# Substitutions in a nanobody designed against ribonuclease H

Target, ribonuclease H from Bacillaceae: MLEVYVDGAASGNPGPSGAGVVIKNKQQFISHQFYLGVLSNHEAEIFAVIKALEICKKEFPHEILSIRSDSKLVVDMIEKEHTKNSVFQPLLKQILTDMQAFPHCFIKWIPDNQNKNADKLAREIILLHKDKLT

Starting nanobody, numbered sequentially along the chain: QGQLVESGGGLVQPGGSLRLSCADAGDSFRTAPMAWYRQAPGKERELVARIYAIGFIDYADFVKGRFTISRDNAKSTLYLQMNSLKPEDTAMYYCAREEVDPGADVNDYWGQGTRVTVSA

Structure prediction before any mutation:
């Protein structure tokens, strides 16, 4: 089973956004970060899950995944397999489809203080992108 | 808030092609999802395609590869390339900017529409 920590961060709402992904078990500790462009906070959190699933489909297609997010909105919509938000509906459909590619894949809510590594990665890529533009 | 202005509609024969354009004078063109909707006479407005700021794209099932949504951020312009047009594609086509607020509600901004007519 892989533990997959995800976090989306935005500098403003909307603002420059990044995703952090930490994939770990007893033998592995793998970090990824993605500049997402300028997004709302909620979109950044949702796309962080999408990016994490893309990585895991390519690198760990036969693993059991435990995805961890500190966003109640993201966890709730994935667990319920439903959202009223028309912008989120196609993103949720993509997430549910990608989760089916694994033997077992589930999501768990975690508090912010248990997601510090993913948060740092998400914020870091925003800053790195700013430095690149100056 | 900007004004959304659609163009490129017209009369075309079945199997023909049209390219719709949507100019957006708003500051948030690059940051919000942009979409094309259509409304045929007597029917409800329906999504045709949506493009997200990150480049993720959602097409309605009825598109079946015939339409392509794209954006040009330098020109603040959204496009819909429509190929293999059918009589059932006859509708008013609307451009929308779909901003997500902090409460996770969508604030929609709409153009006036451009008419597409596909007839023998």
């Amino acid at each position: 089973m892989l533990e997959v920590y995800v976090d989306g961060a935005a500098s403003g709402n909307p603002g420059p956004s990044g995703a952090g992904v930490v994939i770990k078990n007893k033998q592995q500790f793998i970090s990824h970060q993605f500049y997402l462009g300028v997004l709302s906070n909620h979109e950044a959190e949702i796309f962080a899950v999408i990016k994490a699933l893309e990585i895991c489909k390519k690198e760990f297609p036969h693993e059991i995944l435990s995805i961890r997010s500190d966003s109640k909105l993201v966890v709730d919509m994935i667990e319920k397999e439903h959202t009223k938000n028309s912008v989120f509906q196609p993103l949720l459909k993509q997430i549910l489809t990608d989760m089916q590619a694994f033997p077992h894949c589930f999501i768990k809510w975690i508090p912010d203080n248990q997601n510090k590594n993913a948060d740092k990665l998400a914020r870091e890529i925003i800053l790195l992108h700013k430095d690149k533009l100056t | 808030q900007g004004q959304l202005v659609e163009s490129g509609g017209g009369l075309v024969q079945p199997g023909g092609s049209l390219r719709l354009s949507c100019a957006d004078a708003g500051d948030s063109f690059r940051t919000a999802p942009m979409a094309w909707y259509r409304q045929a006479p007597g029917k409800e407005r329906e999504l045709v395609a949506r493009i997200y700021a990150i480049g993720f794209i959602d097409y309605a099932d009825f598109v079946k590869g015939r339409f392509t949504i794209s954006r040009d951020n330098a020109k603040s312009t959204l496009y819909l390339q429509m190929n293999s047009l059918k009589p059932e594609d006859t509708a008013m086509y609307y451009c929308a900017r779909e901003e997500v607020d902090p409460g996770a509600d969508v604030n929609d901004y709409w153009g006036q529409g451009t008419r597409v007519t596909v007839s023998a």

All structures and changes in binding reported here were predicted, not measured.

## Trial 1

A first assessment of binder substitutions p.Thr31Arg and p.Ile54Leu predicted far weaker binding than for the starting design. Binder Thr31, in CDR1, had rested against target Val38, and binder Ile54, in CDR2, against target Leu36 and Phe47. The variant could not be placed reliably. A long, charged arginine or a differently branched leucine may have fitted this nonpolar surface poorly, and neither was kept.

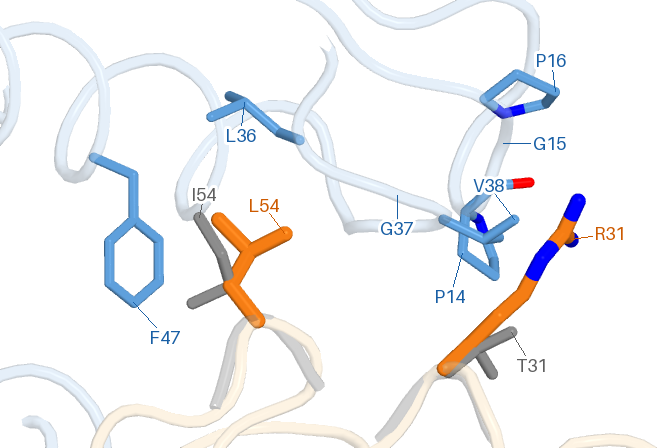
Binder p.Thr31Arg and p.Ile54Leu overlaid on the earlier pose, with old side chains gray, new ones orange and target residues, including Leu36, Val38 and Phe47, blue. Throughout, dashed lines are the polar contacts of just the one model drawn; a bond that most other predictions lack is treated as absent in the text.

## Trial 2

The predicted binding verdict on p.Ser28Ala and p.Pro33Ala in the binder was worse than for the starting design. Within CDR1, Ser28 had lacked a stable contact, whereas Pro33 had lain against target Val87. No dependable binding mode emerged. Removing the proline ring may have cost both packing and loop rigidity, although its effect was not isolated.

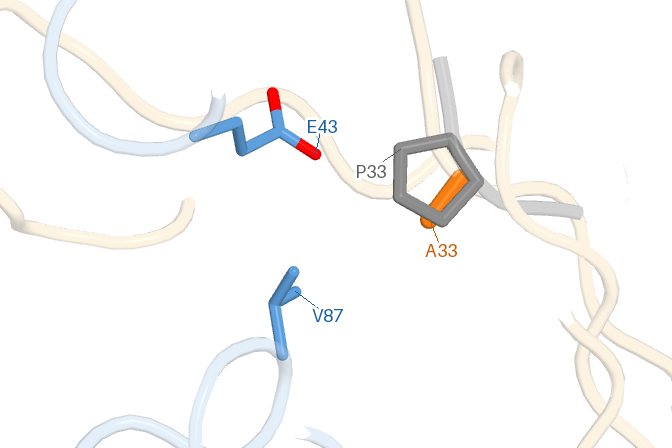
Binder p.Pro33Ala with target Glu43 and Val87.

## Trial 3

In short, p.Ala104Gly with p.Asp108Glu was expected to bind worse than the starting design. In the binder's CDR3, Ala104 had touched target His42 and Phe88 and hydrogen-bonded through its backbone to target Asn85; binder Asp108 had no consistent partner. The variant's position was uncertain. Glycine lacks alanine's methyl group and is more flexible, which plausibly loosened the loop.

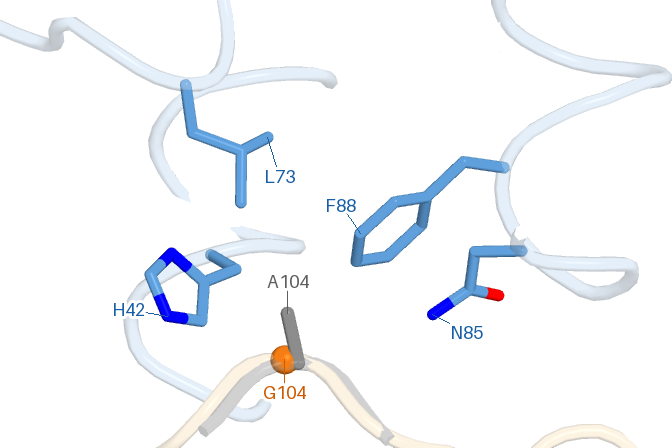
Binder p.Ala104Gly with target His42, Leu73, Asn85 and Phe88.

## Trial 4

Regarding p.Val100Phe and p.Ala104Thr, computed affinity for the target fell far below that of the starting design. Binder Val100 had nestled against target Val87 and Phe88, the latter also contacted by binder Ala104. No convincing complex was obtained. Both replacements were larger, suggesting crowding where CDR3 approached the target.

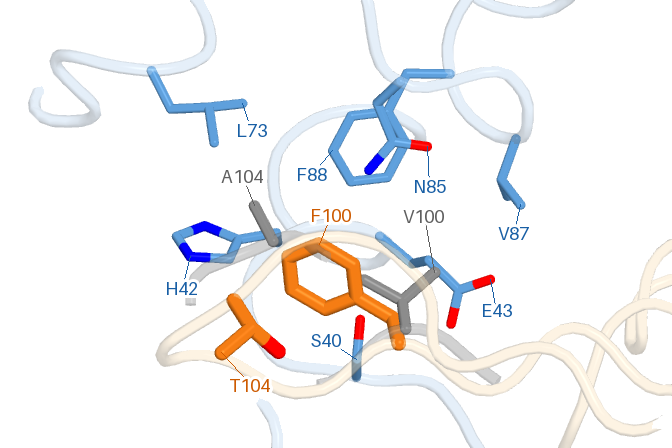
Binder p.Val100Phe and p.Ala104Thr with target residues including His42, Val87 and Phe88.

## Trial 5

On assessment, p.Arg50Lys with p.Ala104Trp appeared to hurt predicted binding severely relative to the starting design. Binder Arg50 had hydrogen-bonded to the backbone of target Ser86, and binder Ala104 had fitted against target His42 and Phe88. The variant had no reliable placement. The shorter lysine may have missed that bond, or tryptophan may have overfilled a space suited to a methyl group.

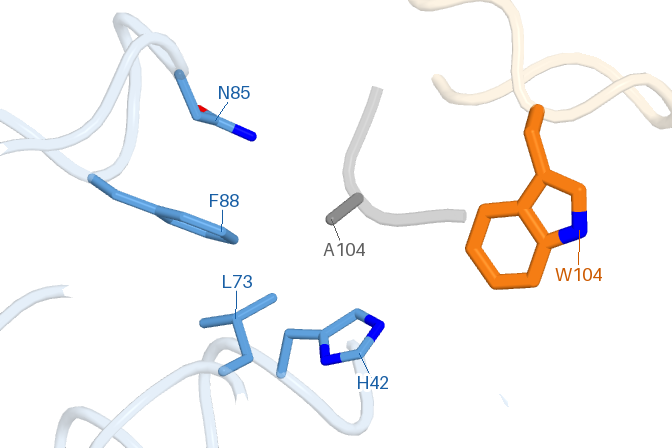
Binder p.Ala104Trp overlaid on the earlier pose, near target His42, Asn85 and Phe88.

## Trial 6

For p.Tyr52Leu and p.Glu98Met in the binder, the computed verdict was much poorer binding than at the start. Binder Tyr52 had spanned target Phe47, Val87 and Leu91 and hydrogen-bonded to the Val87 backbone, while binder Glu98 had only grazed target Ser86 and Val87. The new interface was unresolved. Leucine offers neither a broad ring nor a hydroxyl, a plausible explanation, though methionine may also have contributed.

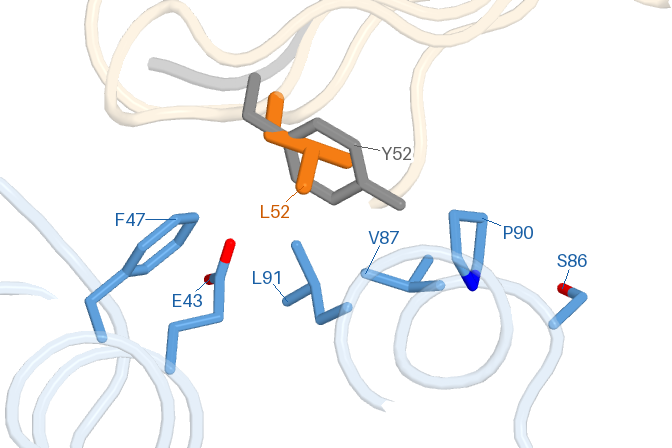
Binder p.Tyr52Leu overlaid on the earlier pose, near target Phe47, Val87 and Leu91.

## Trial 7

Briefly, p.Thr31Leu with p.Asp58Ser was predicted to leave binding about unchanged. Binder Leu31 preserved threonine's contact with target Val38 and also reached target Pro14. Binder Ser58 lay against target Pro90, as aspartate had. The added nonpolar contact and the removed charge either mattered little or offset each other, and the starting design remained the best design so far.

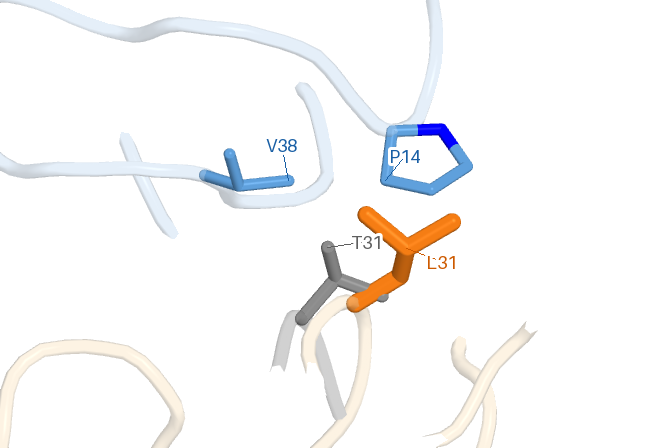
Binder p.Thr31Leu with target Pro14 and Val38.

## Trial 8

As for p.Thr31Met and p.Pro102Glu, the pair greatly weakened modelled affinity relative to the starting design. Binder Thr31 had contacted target Val38, and the backbone of binder Pro102 had hydrogen-bonded to target His42. New contacts could not be assigned with confidence. Glutamate could in principle form the same backbone bond, so proline's value may have lain in shaping CDR3, but the two substitutions were not separated.

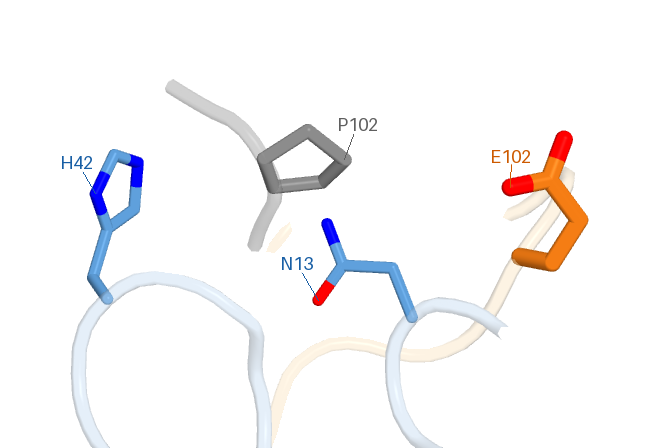
Binder p.Pro102Glu overlaid on the earlier pose, near target Asn13 and His42.

## Trial 9

Assessment of p.Thr31Ile with p.Arg50Ser pointed to a large predicted loss of binding against the starting design. No trustworthy pose showed whether binder Ile31 still met target Val38. Serine was probably too short to reproduce the bond from binder Arg50 to the backbone of target Ser86. Together with trial 5, this suggested a need for arginine's reach, although each trial included another substitution.

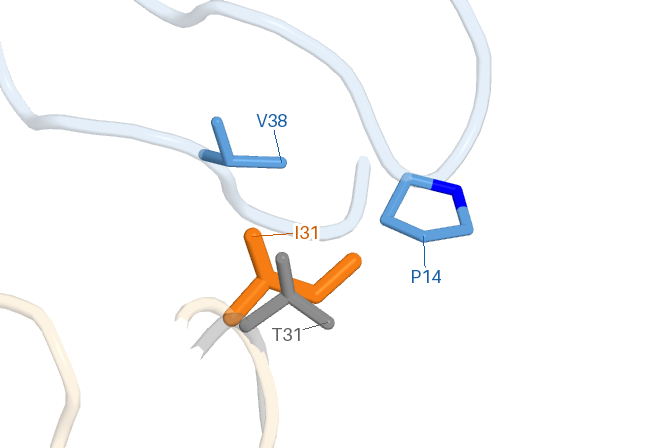
Binder p.Thr31Ile overlaid on the earlier pose, near target Pro14 and Val38.

## Trial 10

The verdict on p.Phe56Thr and p.Val100Asn in the binder was far worse predicted binding than at the start. Binder Phe56 had covered the target's helical residues Phe47, Leu91 and Gln94, and binder Val100 had met target Val87 and Phe88. The variant found no well-defined pose. Both substitutions put polar groups at largely hydrophobic sites, where shedding water would probably go uncompensated.

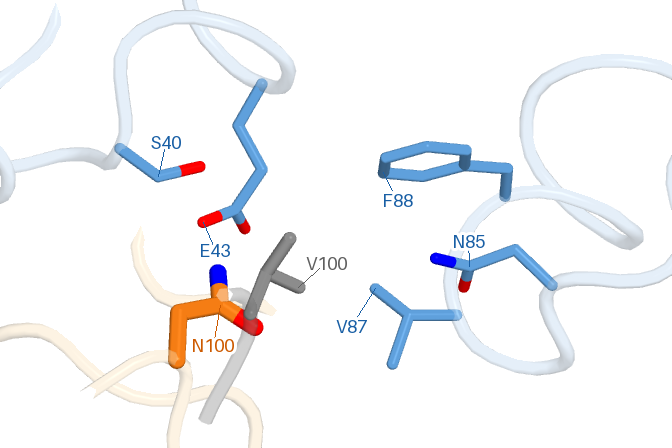
Binder p.Val100Asn overlaid on the earlier pose, near target Glu43, Val87 and Phe88.

## Trial 11

In summary, p.Asp58Tyr with p.Asp105Glu was expected to bind better than the starting design. Binder Tyr58 retained the contact with target Pro90, and binder Glu105, like the aspartate before it, only brushed target Asn85. Aromatic rings often stack favorably on proline, but the unchanged contacts did not establish which substitution helped. Both were carried forward in the new best design so far.

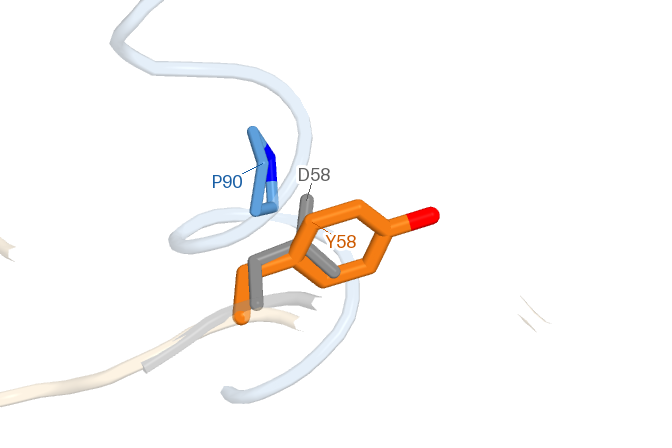
Binder p.Asp58Tyr with target Pro90.

## Trial 12

Regarding p.Thr31Tyr and p.Ala104Gly, predicted affinity was weaker than for the best design so far. In that design binder Thr31 touched target Pro14 as well as Val38, whereas Tyr31 met only Val38. Binder Gly104 kept the backbone hydrogen bond to target Asn85 but lost alanine's packing against target His42 and Phe88. As in trial 3, this suggested a useful role for the methyl group without isolating it.

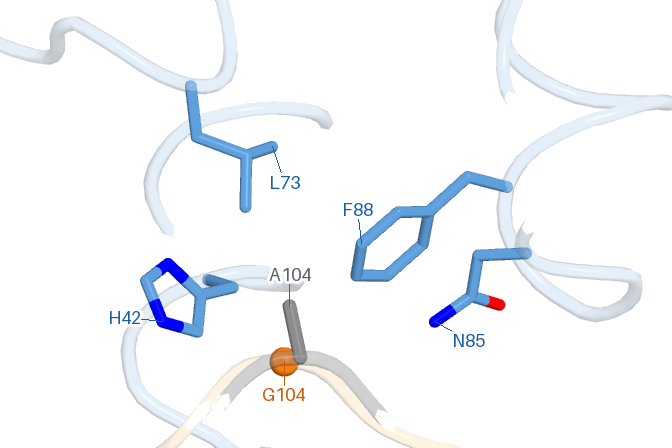
Binder p.Ala104Gly with target His42, Leu73, Asn85 and Phe88.

## Trial 13

On evaluation, p.Tyr52Met with p.Phe56Leu seemed to reduce computed binding sharply from the best design so far. The rings of binder Tyr52 and Phe56 had shared target Phe47 and Leu91, with the tyrosine also bonding to the backbone of target Val87. The variant could not be positioned with confidence. Since both replacements were nonpolar, hydrophobicity alone appeared insufficient at this patch.

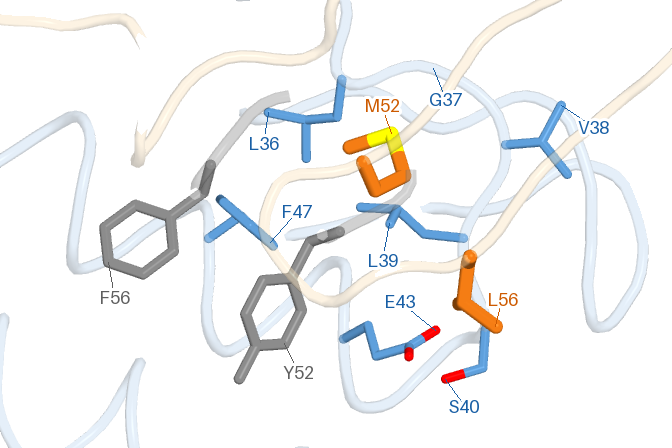
Binder p.Tyr52Met and p.Phe56Leu with target residues including Leu36, Val38, Glu43 and Phe47.

## Trial 14

The modelled verdict on p.Thr31Ser and p.Gly103Ser in the binder was far weaker binding than for the best design so far. Binder Thr31 had lain against target Pro14 and Val38, while binder Gly103 had scarcely reached target His42. No reliable complex was obtained, and these modest contacts did not explain so large a loss.

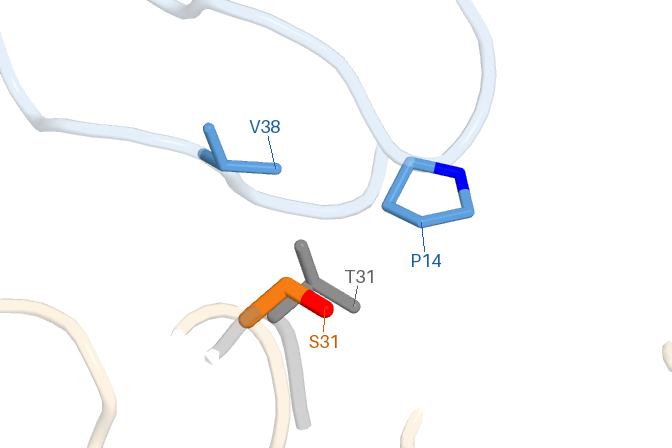
Binder p.Thr31Ser with target Pro14 and Val38.

## Trial 15

In short, p.Thr31Asn with p.Tyr58Ala was expected to bind about as well as the best design so far, which was retained. Binder Asn31 kept the contact with target Val38 but not Pro14, and binder Ala58 still touched target Pro90. Unless asparagine compensated, the tyrosine ring was dispensable, which cautioned against crediting it with the gain in trial 11.

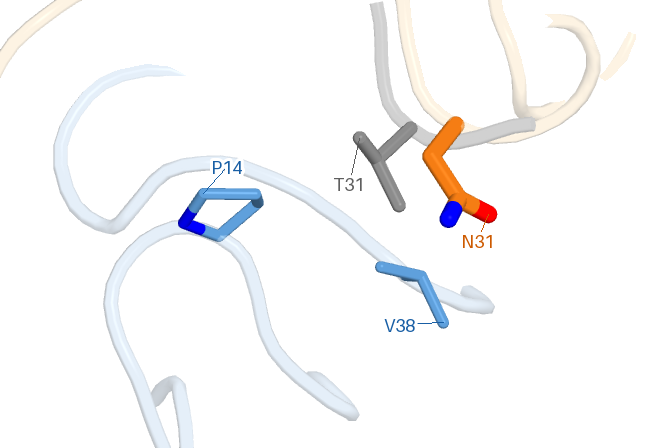
Binder p.Thr31Asn with target Pro14 and Val38.

## Trial 16

As for p.Ala53Leu and p.Ile54Tyr, the pair lowered computed affinity relative to the best design so far. Binder Leu53 pressed against target Val38 and Leu39, which alanine had only skimmed. Binder Tyr54 kept isoleucine's contacts with target Leu36 and Phe47 and added packing and a hydrogen bond with target Lys51. However, binder Thr31 lost target Pro14, and binder Pro33 lost target Val87. The bulkier CDR2 may have gained its contacts by displacing CDR1.

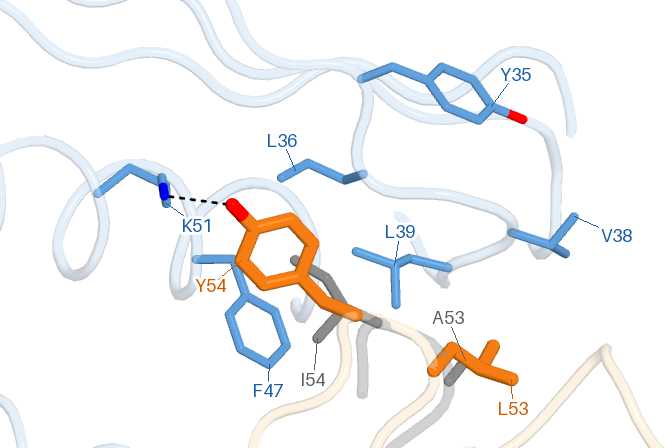
Binder p.Ala53Leu and p.Ile54Tyr with target residues including Leu36, Val38, Leu39, Phe47 and Lys51.

## Trial 17

Assessment of p.Gly103Ser with p.Asp108Glu predicted stronger binding than for the best design so far, and both were carried forward. Binder Ser103 remained only marginally in contact with target His42. The longer binder Glu108 just reached target Ser86, whereas aspartate had lacked a partner, and binder Thr31 lost target Pro14. These small shifts did not explain the gain. Each substitution had earlier appeared in an unfavorable pair (trials 3 and 14), suggesting that context mattered.

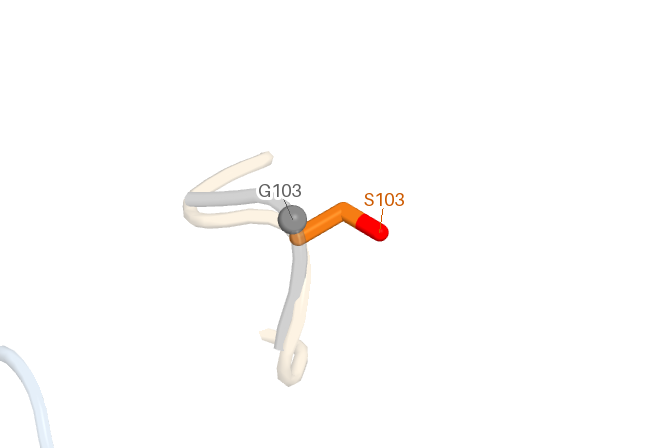
Binder p.Gly103Ser, with no target residue near enough to be drawn.

## Trial 18

The predicted verdict on p.Thr31Ser and p.Ala32Ser in the binder was improved binding over the best design so far, and both were kept. Binder Ser31 held target Val38 and regained target Pro14, while binder Ser32, like alanine, made no lasting contact. Binder Val100 newly met target Glu43, hinting at a subtle reseating. Binder Ser31 and Ser103 had fared very poorly together in trial 14; Ser32 and Glu108 now accompanied them, but the contacts did not account for the reversal.

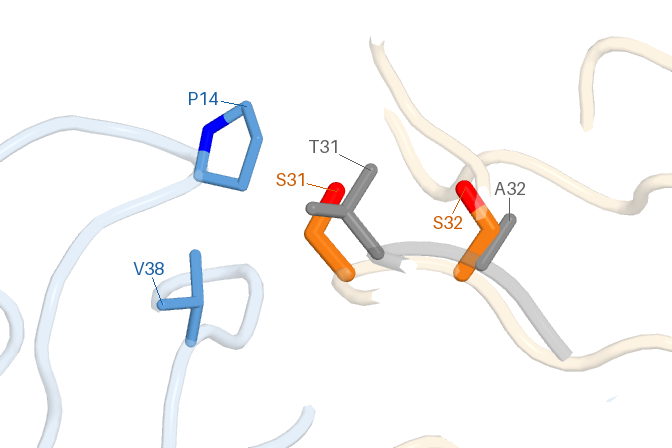
Binder p.Thr31Ser and p.Ala32Ser with target Pro14 and Val38.

## Final design

The best design overall came from trial 18 and carried p.Thr31Ser, p.Ala32Ser, p.Asp58Tyr, p.Gly103Ser, p.Asp105Glu and p.Asp108Glu. Its predicted binding was far better than that of the starting design, and its interface was modelled with moderate confidence.

Final sequence: QGQLVESGGGLVQPGGSLRLSCADAGDSFRSSPMAWYRQAPGKERELVARIYAIGFIYYADFVKGRFTISRDNAKSTLYLQMNSLKPEDTAMYYCAREEVDPSAEVNEYWGQGTRVTVSA

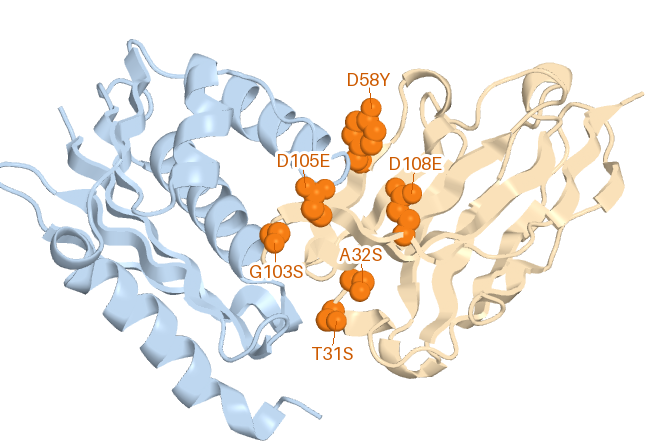
The whole final complex, with the target pale blue, the binder pale orange and side chains that differ from the start as orange spheres.

## What the predictions favored

The predictions favored a binder that covered the target's hydrophobic surface around Phe47, Val87, Phe88 and Leu91. In the binder's CDR2, this meant aromatic Tyr52 and Phe56 beside branched Ile54. Elsewhere it meant compact nonpolar residues: binder Pro33, Val100 and Val106 on target Val87, and binder Ala104 on target His42 and Phe88. Hydrogen bonds tied binder Arg50 and Tyr52 to the target backbone at Ser86 and Val87, and the binder backbone at Pro102 and Ala104 to target His42 and Asn85. Because substitutions came in pairs, each residue's importance remained an inference.

Gains came at the margins, mostly through conservative changes: serine at binder positions 31, 32 and 103 and glutamate at 105 and 108, alongside tyrosine at the tolerant position 58. Some appeared to depend on the surrounding sequence. The changes to avoid in the binder were removing the rings at 52 and 56, shortening Arg50, replacing Pro33 or Pro102, enlarging 53 and 54 together, making 100 bulky or polar, and making 104 either larger or smaller than alanine.